The binder covers a mostly helical, largely polar surface of a Tctex-type dynein light chain from Pythiaceae, running along one helix and into the loop that follows it.

Target sequence: MPHNTKDFDFPLLKSDVTQIVQETVLSTLEGNAYDHKKVNDWTTTVAASCVDDLQKLSMNFKYIVTCFVRQRKGAGLELHSSSYWDEKTDGACIVSWENPTMSVVVSVYGIAITSSS

The binder is a nanobody, numbered sequentially along its chain, and it starts as: QVQLVESGGGLVQPGGSLRLSCAASGSSVSSLYVGWYRQAPGEQRESVASMGPRGLIYYADSVKGRFTISRDNAKNTVALQMNSLKPEDTAVYYCHAVELRIDTLEYYWGQGTQVTVSS

All structures and outcomes here come from computation, with no affinity measured. Mutated positions belong to the binder, and the residues they touch belong to the target. Each round alters the reference, meaning the best design so far.

We begin with I102->P in CDR3, where isoleucine rests on target S15. The mutant is predicted to outperform the reference and replaces it. Proline only grazes T18 and Q22, and binder Y33 loses a hydrogen bond to the L26 backbone. The contacts do not explain the gain, though proline may stiffen the loop.

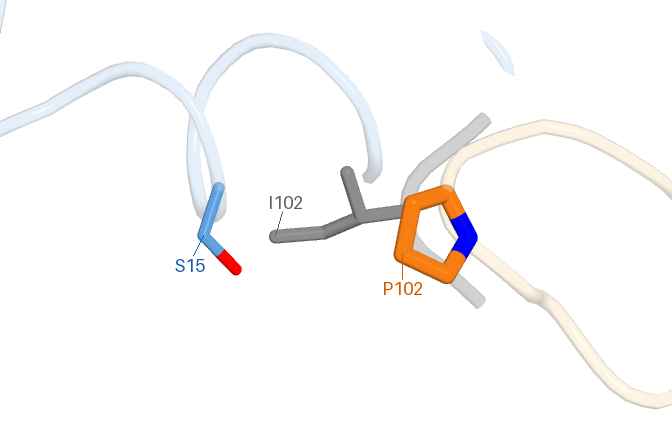
I102->P beside target S15, with the old side chain gray, the new one orange and the target blue. Here and below, any dashes link polar atoms that lie close in one sampled model; the text counts only contacts that most of the models share.

Round 2 pairs R54->Y in CDR2 with R101->T. R54 forms a salt bridge with D16 and lies against I20 and E23, while R101 hydrogen-bonds to Q22 through its backbone. The binder ends up with about the same predicted binding, so the reference stays. Tyrosine still covers I20 and E23 and hydrogen-bonds to D16 and Q19, and threonine keeps the backbone bond. Neither positive charge seems essential.

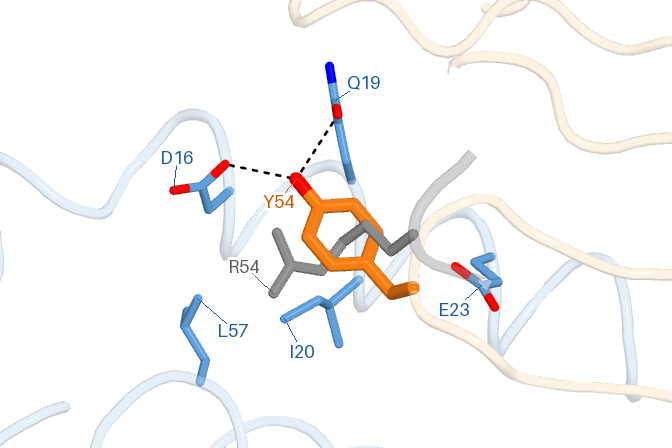
R54->Y near target D16, Q19, I20 and E23.

Round 3 combines R54->A, at that same site, with Y58->E, whose tyrosine leans on S27. Computationally, this binder compares very unfavorably with the reference. No reliable pose emerges. Both mutations remove a large contacting side chain, and either could be responsible.

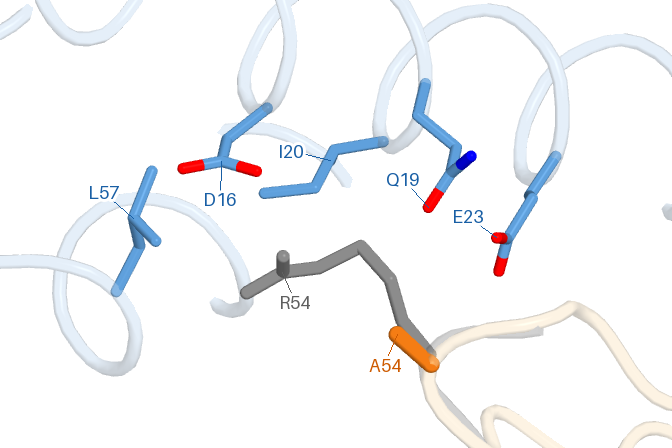
R54->A laid onto the reference pose, near target D16, I20 and E23.

Round 4 tries P53->Y, replacing a CDR2 proline that sits against Q19 and E23. The mutant is predicted to fall far short of the reference. The model cannot place it with confidence, perhaps because the loop needs proline's shape or lacks room for tyrosine.

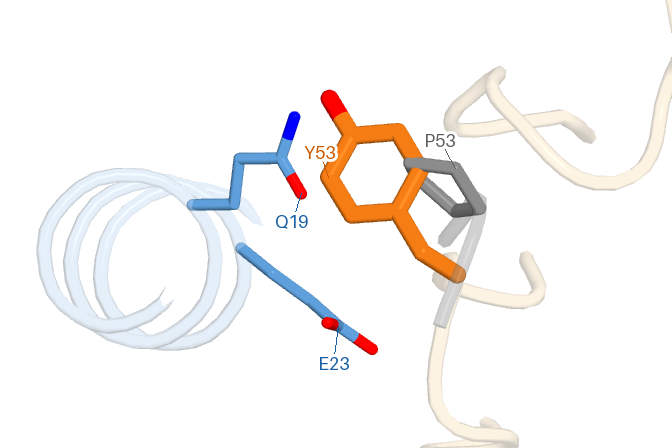
P53->Y beside target Q19 and E23.

Round 5 makes L56->H in CDR2, where leucine contacts E23. Predicted binding ends up far better, and this becomes the reference. Histidine lies against E23, T24 and D53 and hydrogen-bonds to D53, while the backbones of binder G55 and H56 now bond to E23. A polar ring probably suits this acidic patch better than a hydrocarbon does.

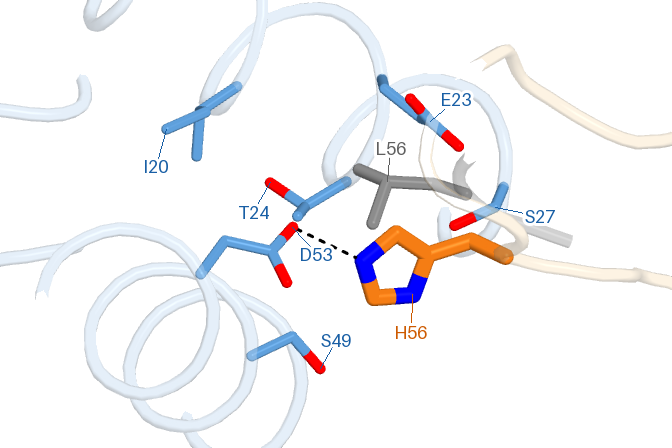
L56->H among target E23, T24 and D53.

Round 6 tests R54->G, removing the side chain that covers I20 and E23. In the computation, this binder fares much worse than the reference. The backbone bond to E23 survives, but the packing goes, and binder H56 slips off T24. The position seems to need bulk, although glycine may also loosen the loop.

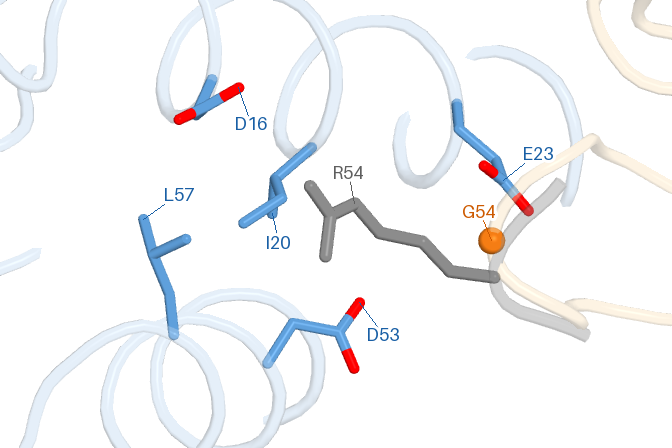
R54->G near target I20, E23 and D53.

Round 7 joins L100->K and T104->S in CDR3. L100 touches Q22 and makes a backbone hydrogen bond to Q19, while T104 just brushes Q22. The pair is predicted to underperform the reference badly. There is no dependable pose to inspect, and this round cannot separate the two mutations.

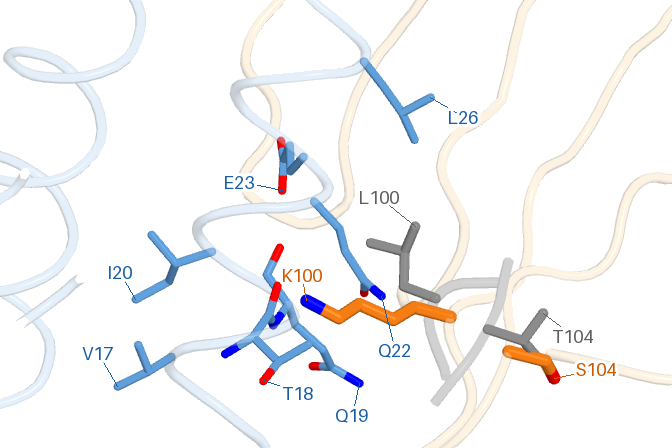
L100->K and T104->S laid onto the reference pose, near target Q19 and Q22.

Round 8 brings together I57->T, at a CDR2 position without steady contact, and R101->G, whose backbone bonds to Q22. The binder ends up with better predicted binding, and both mutations are carried forward. Threonine lightly touches S27, glycine keeps the backbone bond, and binder L100 leaves Q22. These small shifts do not explain the gain, and neither mutation can claim it alone.

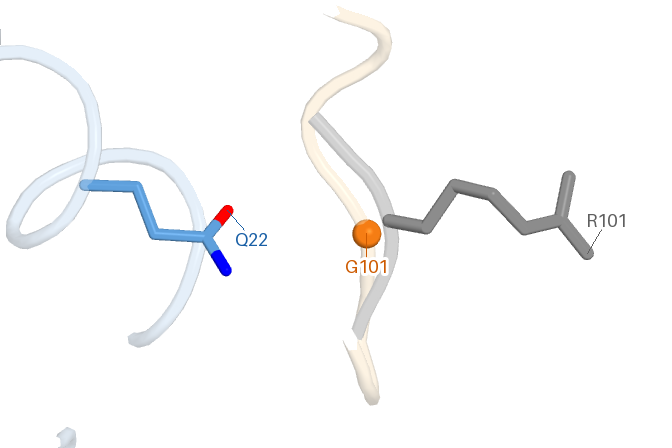
R101->G beside target Q22.

Round 9 makes Y33->P in CDR1. The tyrosine spreads over E23, L26 and S27 and hydrogen-bonds to the S27 backbone. Computationally, the mutant stands far below the reference. It finds no convincing pose, plausibly because proline offers neither the broad ring nor the hydroxyl and also constrains the backbone.

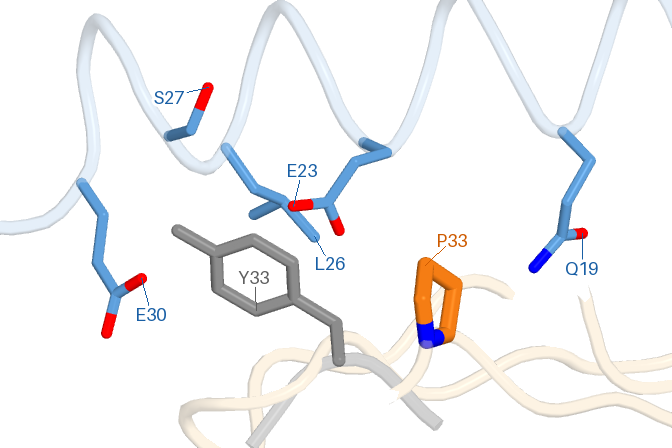
Y33->P facing target E23, L26 and S27.

Round 10 pairs G52->L with Y58->P in CDR2. G52 hardly reaches E23, and Y58 now spans S27 and G31. The prediction puts this mutant well behind the reference. Leucine presses on E23 and S27, proline keeps only S27, and binder Y33 loses its hold on both. Crowding by leucine or loss of the ring at 58 could each displace Y33.

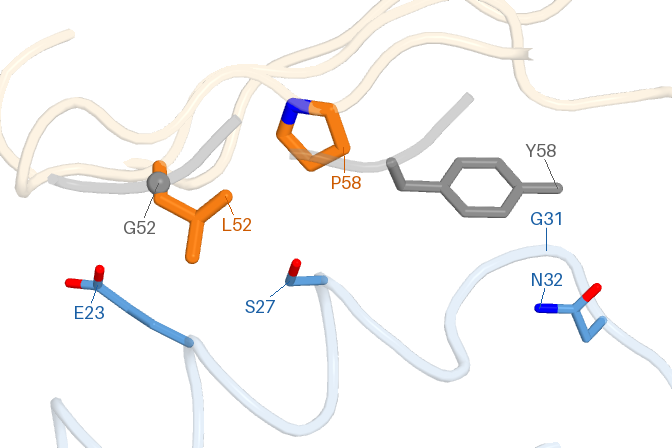
G52->L and Y58->P near target E23, S27 and G31.

Round 11 combines L100->Y with Y107->F in CDR3. L100 rests on Q19, and Y107 skims L26, E30 and W97. Binding is expected to end up much worse. The new tyrosine reaches Q19 and Q22 and phenylalanine only brushes E30, while binder G101 loses its bond to Q22 and binder H56 leaves T24. Either mutation may have shifted the fit.

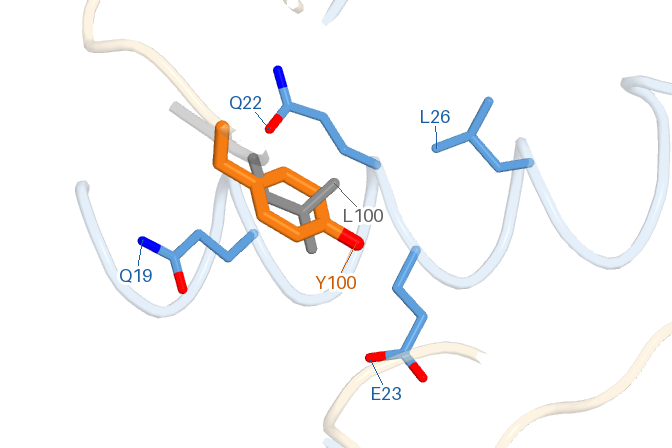
L100->Y near target Q19 and Q22.

Round 12 tries G52->A with H96->T, whose original residues only graze E23 and E30, respectively. The computed comparison with the reference is strongly unfavorable. Alanine meets E23 and threonine makes no steady contact. Binder R54 gains salt bridges to E23 and D53, but the G55 and H56 backbone bonds to E23 disappear. Even a methyl group may crowd CDR2, though H96->T could share the blame.

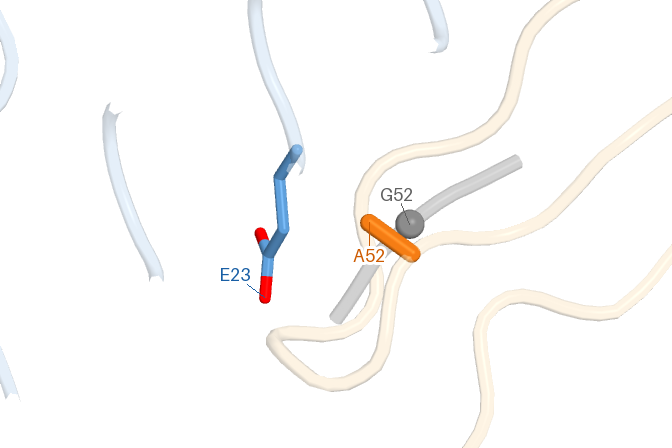
G52->A beside target E23.

Round 13 makes R54->I, again replacing the arginine over I20 and E23. The mutant is predicted to roughly match the reference, which is retained. Isoleucine covers both residues, reaches D53 and keeps the backbone bond to E23. Taken with the tyrosine, alanine and glycine variants, this suggests that size matters more here than charge.

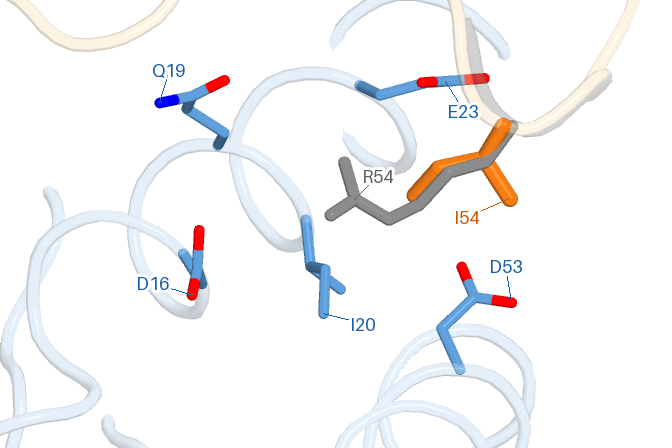
R54->I near target I20, E23 and D53.

Round 14 tests S50->N, at a CDR2 serine with no steady contact. Modelled binding ends up about as before, and the serine stays. Asparagine just reaches E30, while binder Y33 loses contact with E23. This peripheral site seems to tolerate a slightly larger polar group.

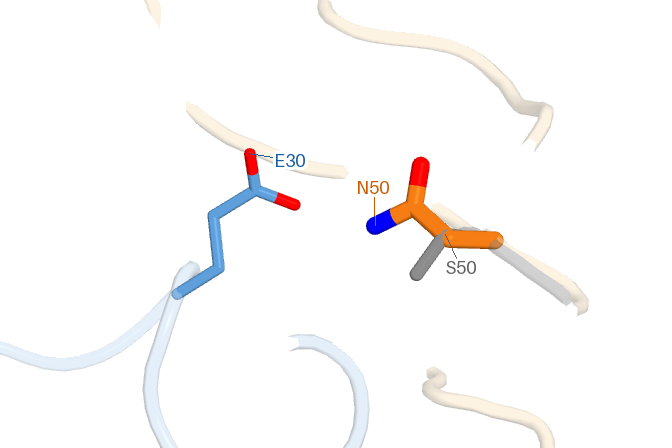
S50->N near target E30.

Round 15 makes L100->K alone, replacing the leucine on Q19. Computationally, this binder compares very poorly with the reference. Again no trustworthy pose appears, so lysine could account for round 7 by itself. Since the tyrosine variant also fared badly, the site may prefer a compact, nonpolar side chain.

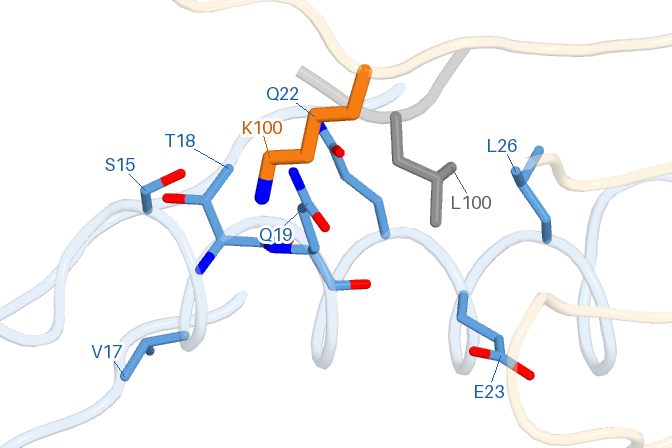
L100->K laid onto the reference pose, near target Q19 and Q22.

Round 16 pairs P53->R with V98->I. The proline touches E23, and the CDR3 valine sits on L26. The mutant is predicted to trail the reference by a wide margin. Its placement is uncertain, as with P53->Y, which casts suspicion on losing the proline, but V98->I is not tested alone.

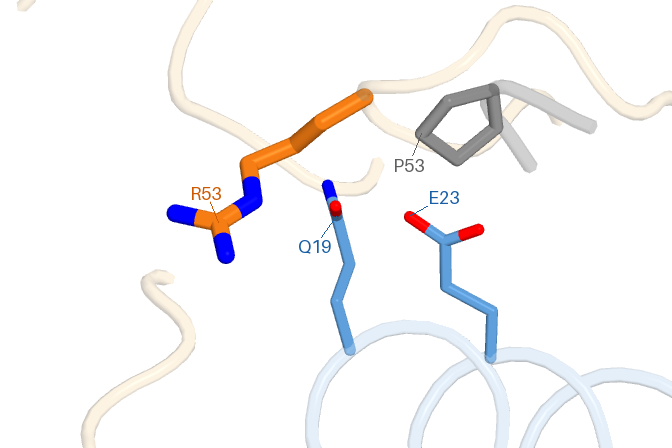
P53->R beside target Q19 and E23.

Round 17 makes H56->L, exchanging the histidine that contacts E23, T24 and D53 for the original leucine. Predicted binding ends up far worse. Leucine only skims E23 and D53, and the D53 hydrogen bond vanishes along with the backbone bonds from positions 55 and 56 to E23. Binder H96 regains its hold on E30, evidently without compensating. The reversal supports the reading of round 5.

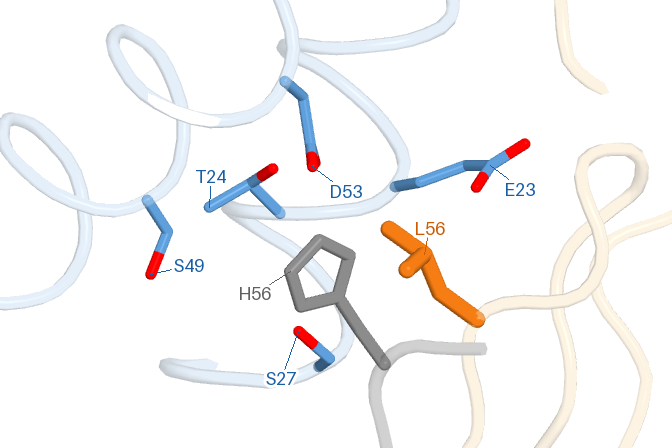
H56->L among target E23, T24 and D53.

Round 18 combines Y58->R with G101->F. Y58 covers S27 and G31, and the G101 backbone bonds to Q22. In the computation, the pair does much worse than the reference. Phenylalanine keeps that bond, and arginine hydrogen-bonds to the S27 backbone but leaves G31. Binder G55 and H56 lose their bonds to E23, suggesting that one or both mutations unseat CDR2.

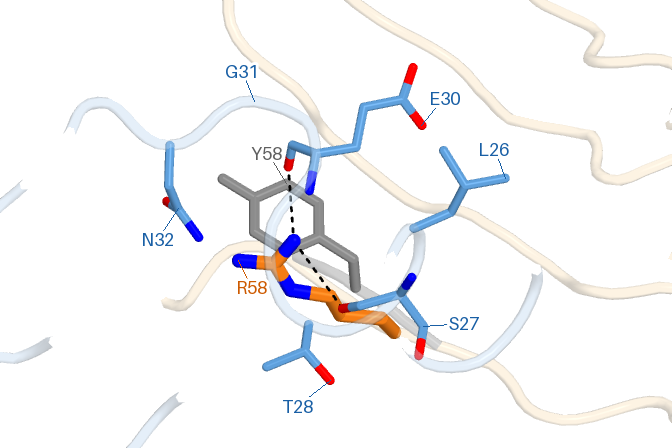
Y58->R near target S27 and G31.

Round 19 tries Y58->V alone, replacing the ring over S27 and G31. The mutant is predicted to underperform the reference greatly. Valine reaches only S27, binder Y33 loses its E23 contact and S27 hydrogen bond, and binder G55 releases E23. The ring probably steadies its neighbors, consistent with the poor showing of every variant altered at 58.

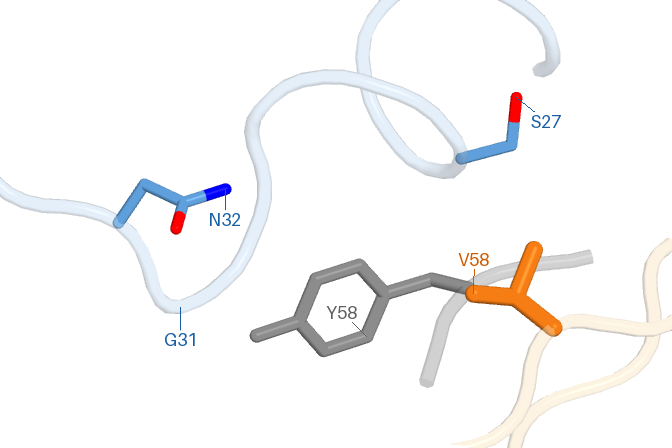
Y58->V near target S27 and G31.

The best design is the one from round 8, carrying L56->H, I57->T, R101->G and I102->P. Its interface is modelled with confidence, and it is predicted to bind far better than the start.

Final sequence: QVQLVESGGGLVQPGGSLRLSCAASGSSVSSLYVGWYRQAPGEQRESVASMGPRGHTYYADSVKGRFTISRDNAKNTVALQMNSLKPEDTAVYYCHAVELGPDTLEYYWGQGTQVTVSS

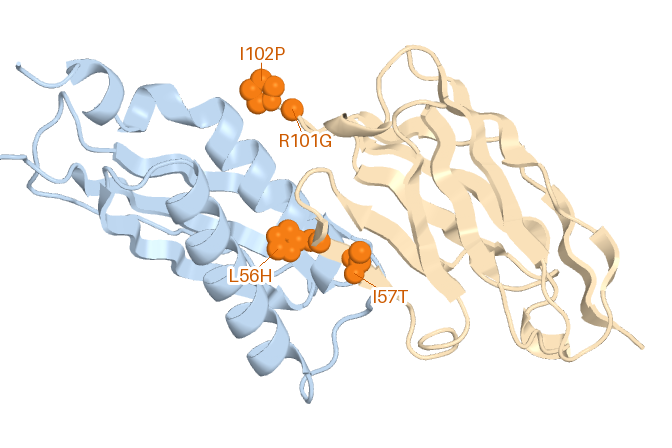
The final complex, with the target pale blue, the binder pale orange and side chains that differ from the start as orange spheres.

The predictions favor a binder that seats CDR2 around target E23, using backbone hydrogen bonds from positions 54 to 56 and a histidine at 56 that reaches target D53. They favor a sizable side chain at 54 over target I20, charged or not, and tyrosines at 33 and 58 covering target L26, S27 and G31. In CDR3 they favor leucine at 100 against target Q19, a backbone bond from 101 to target Q22, and proline at 102.

They argue against replacing P53 or either of those tyrosines, shrinking 54 to glycine, or placing leucine at 56 or lysine at 100. Enlarging G52 also looks risky, although it is only tested alongside other mutations. On this surface, new contacts appear to be worth little if they cost CDR2 its backbone bonds to target E23.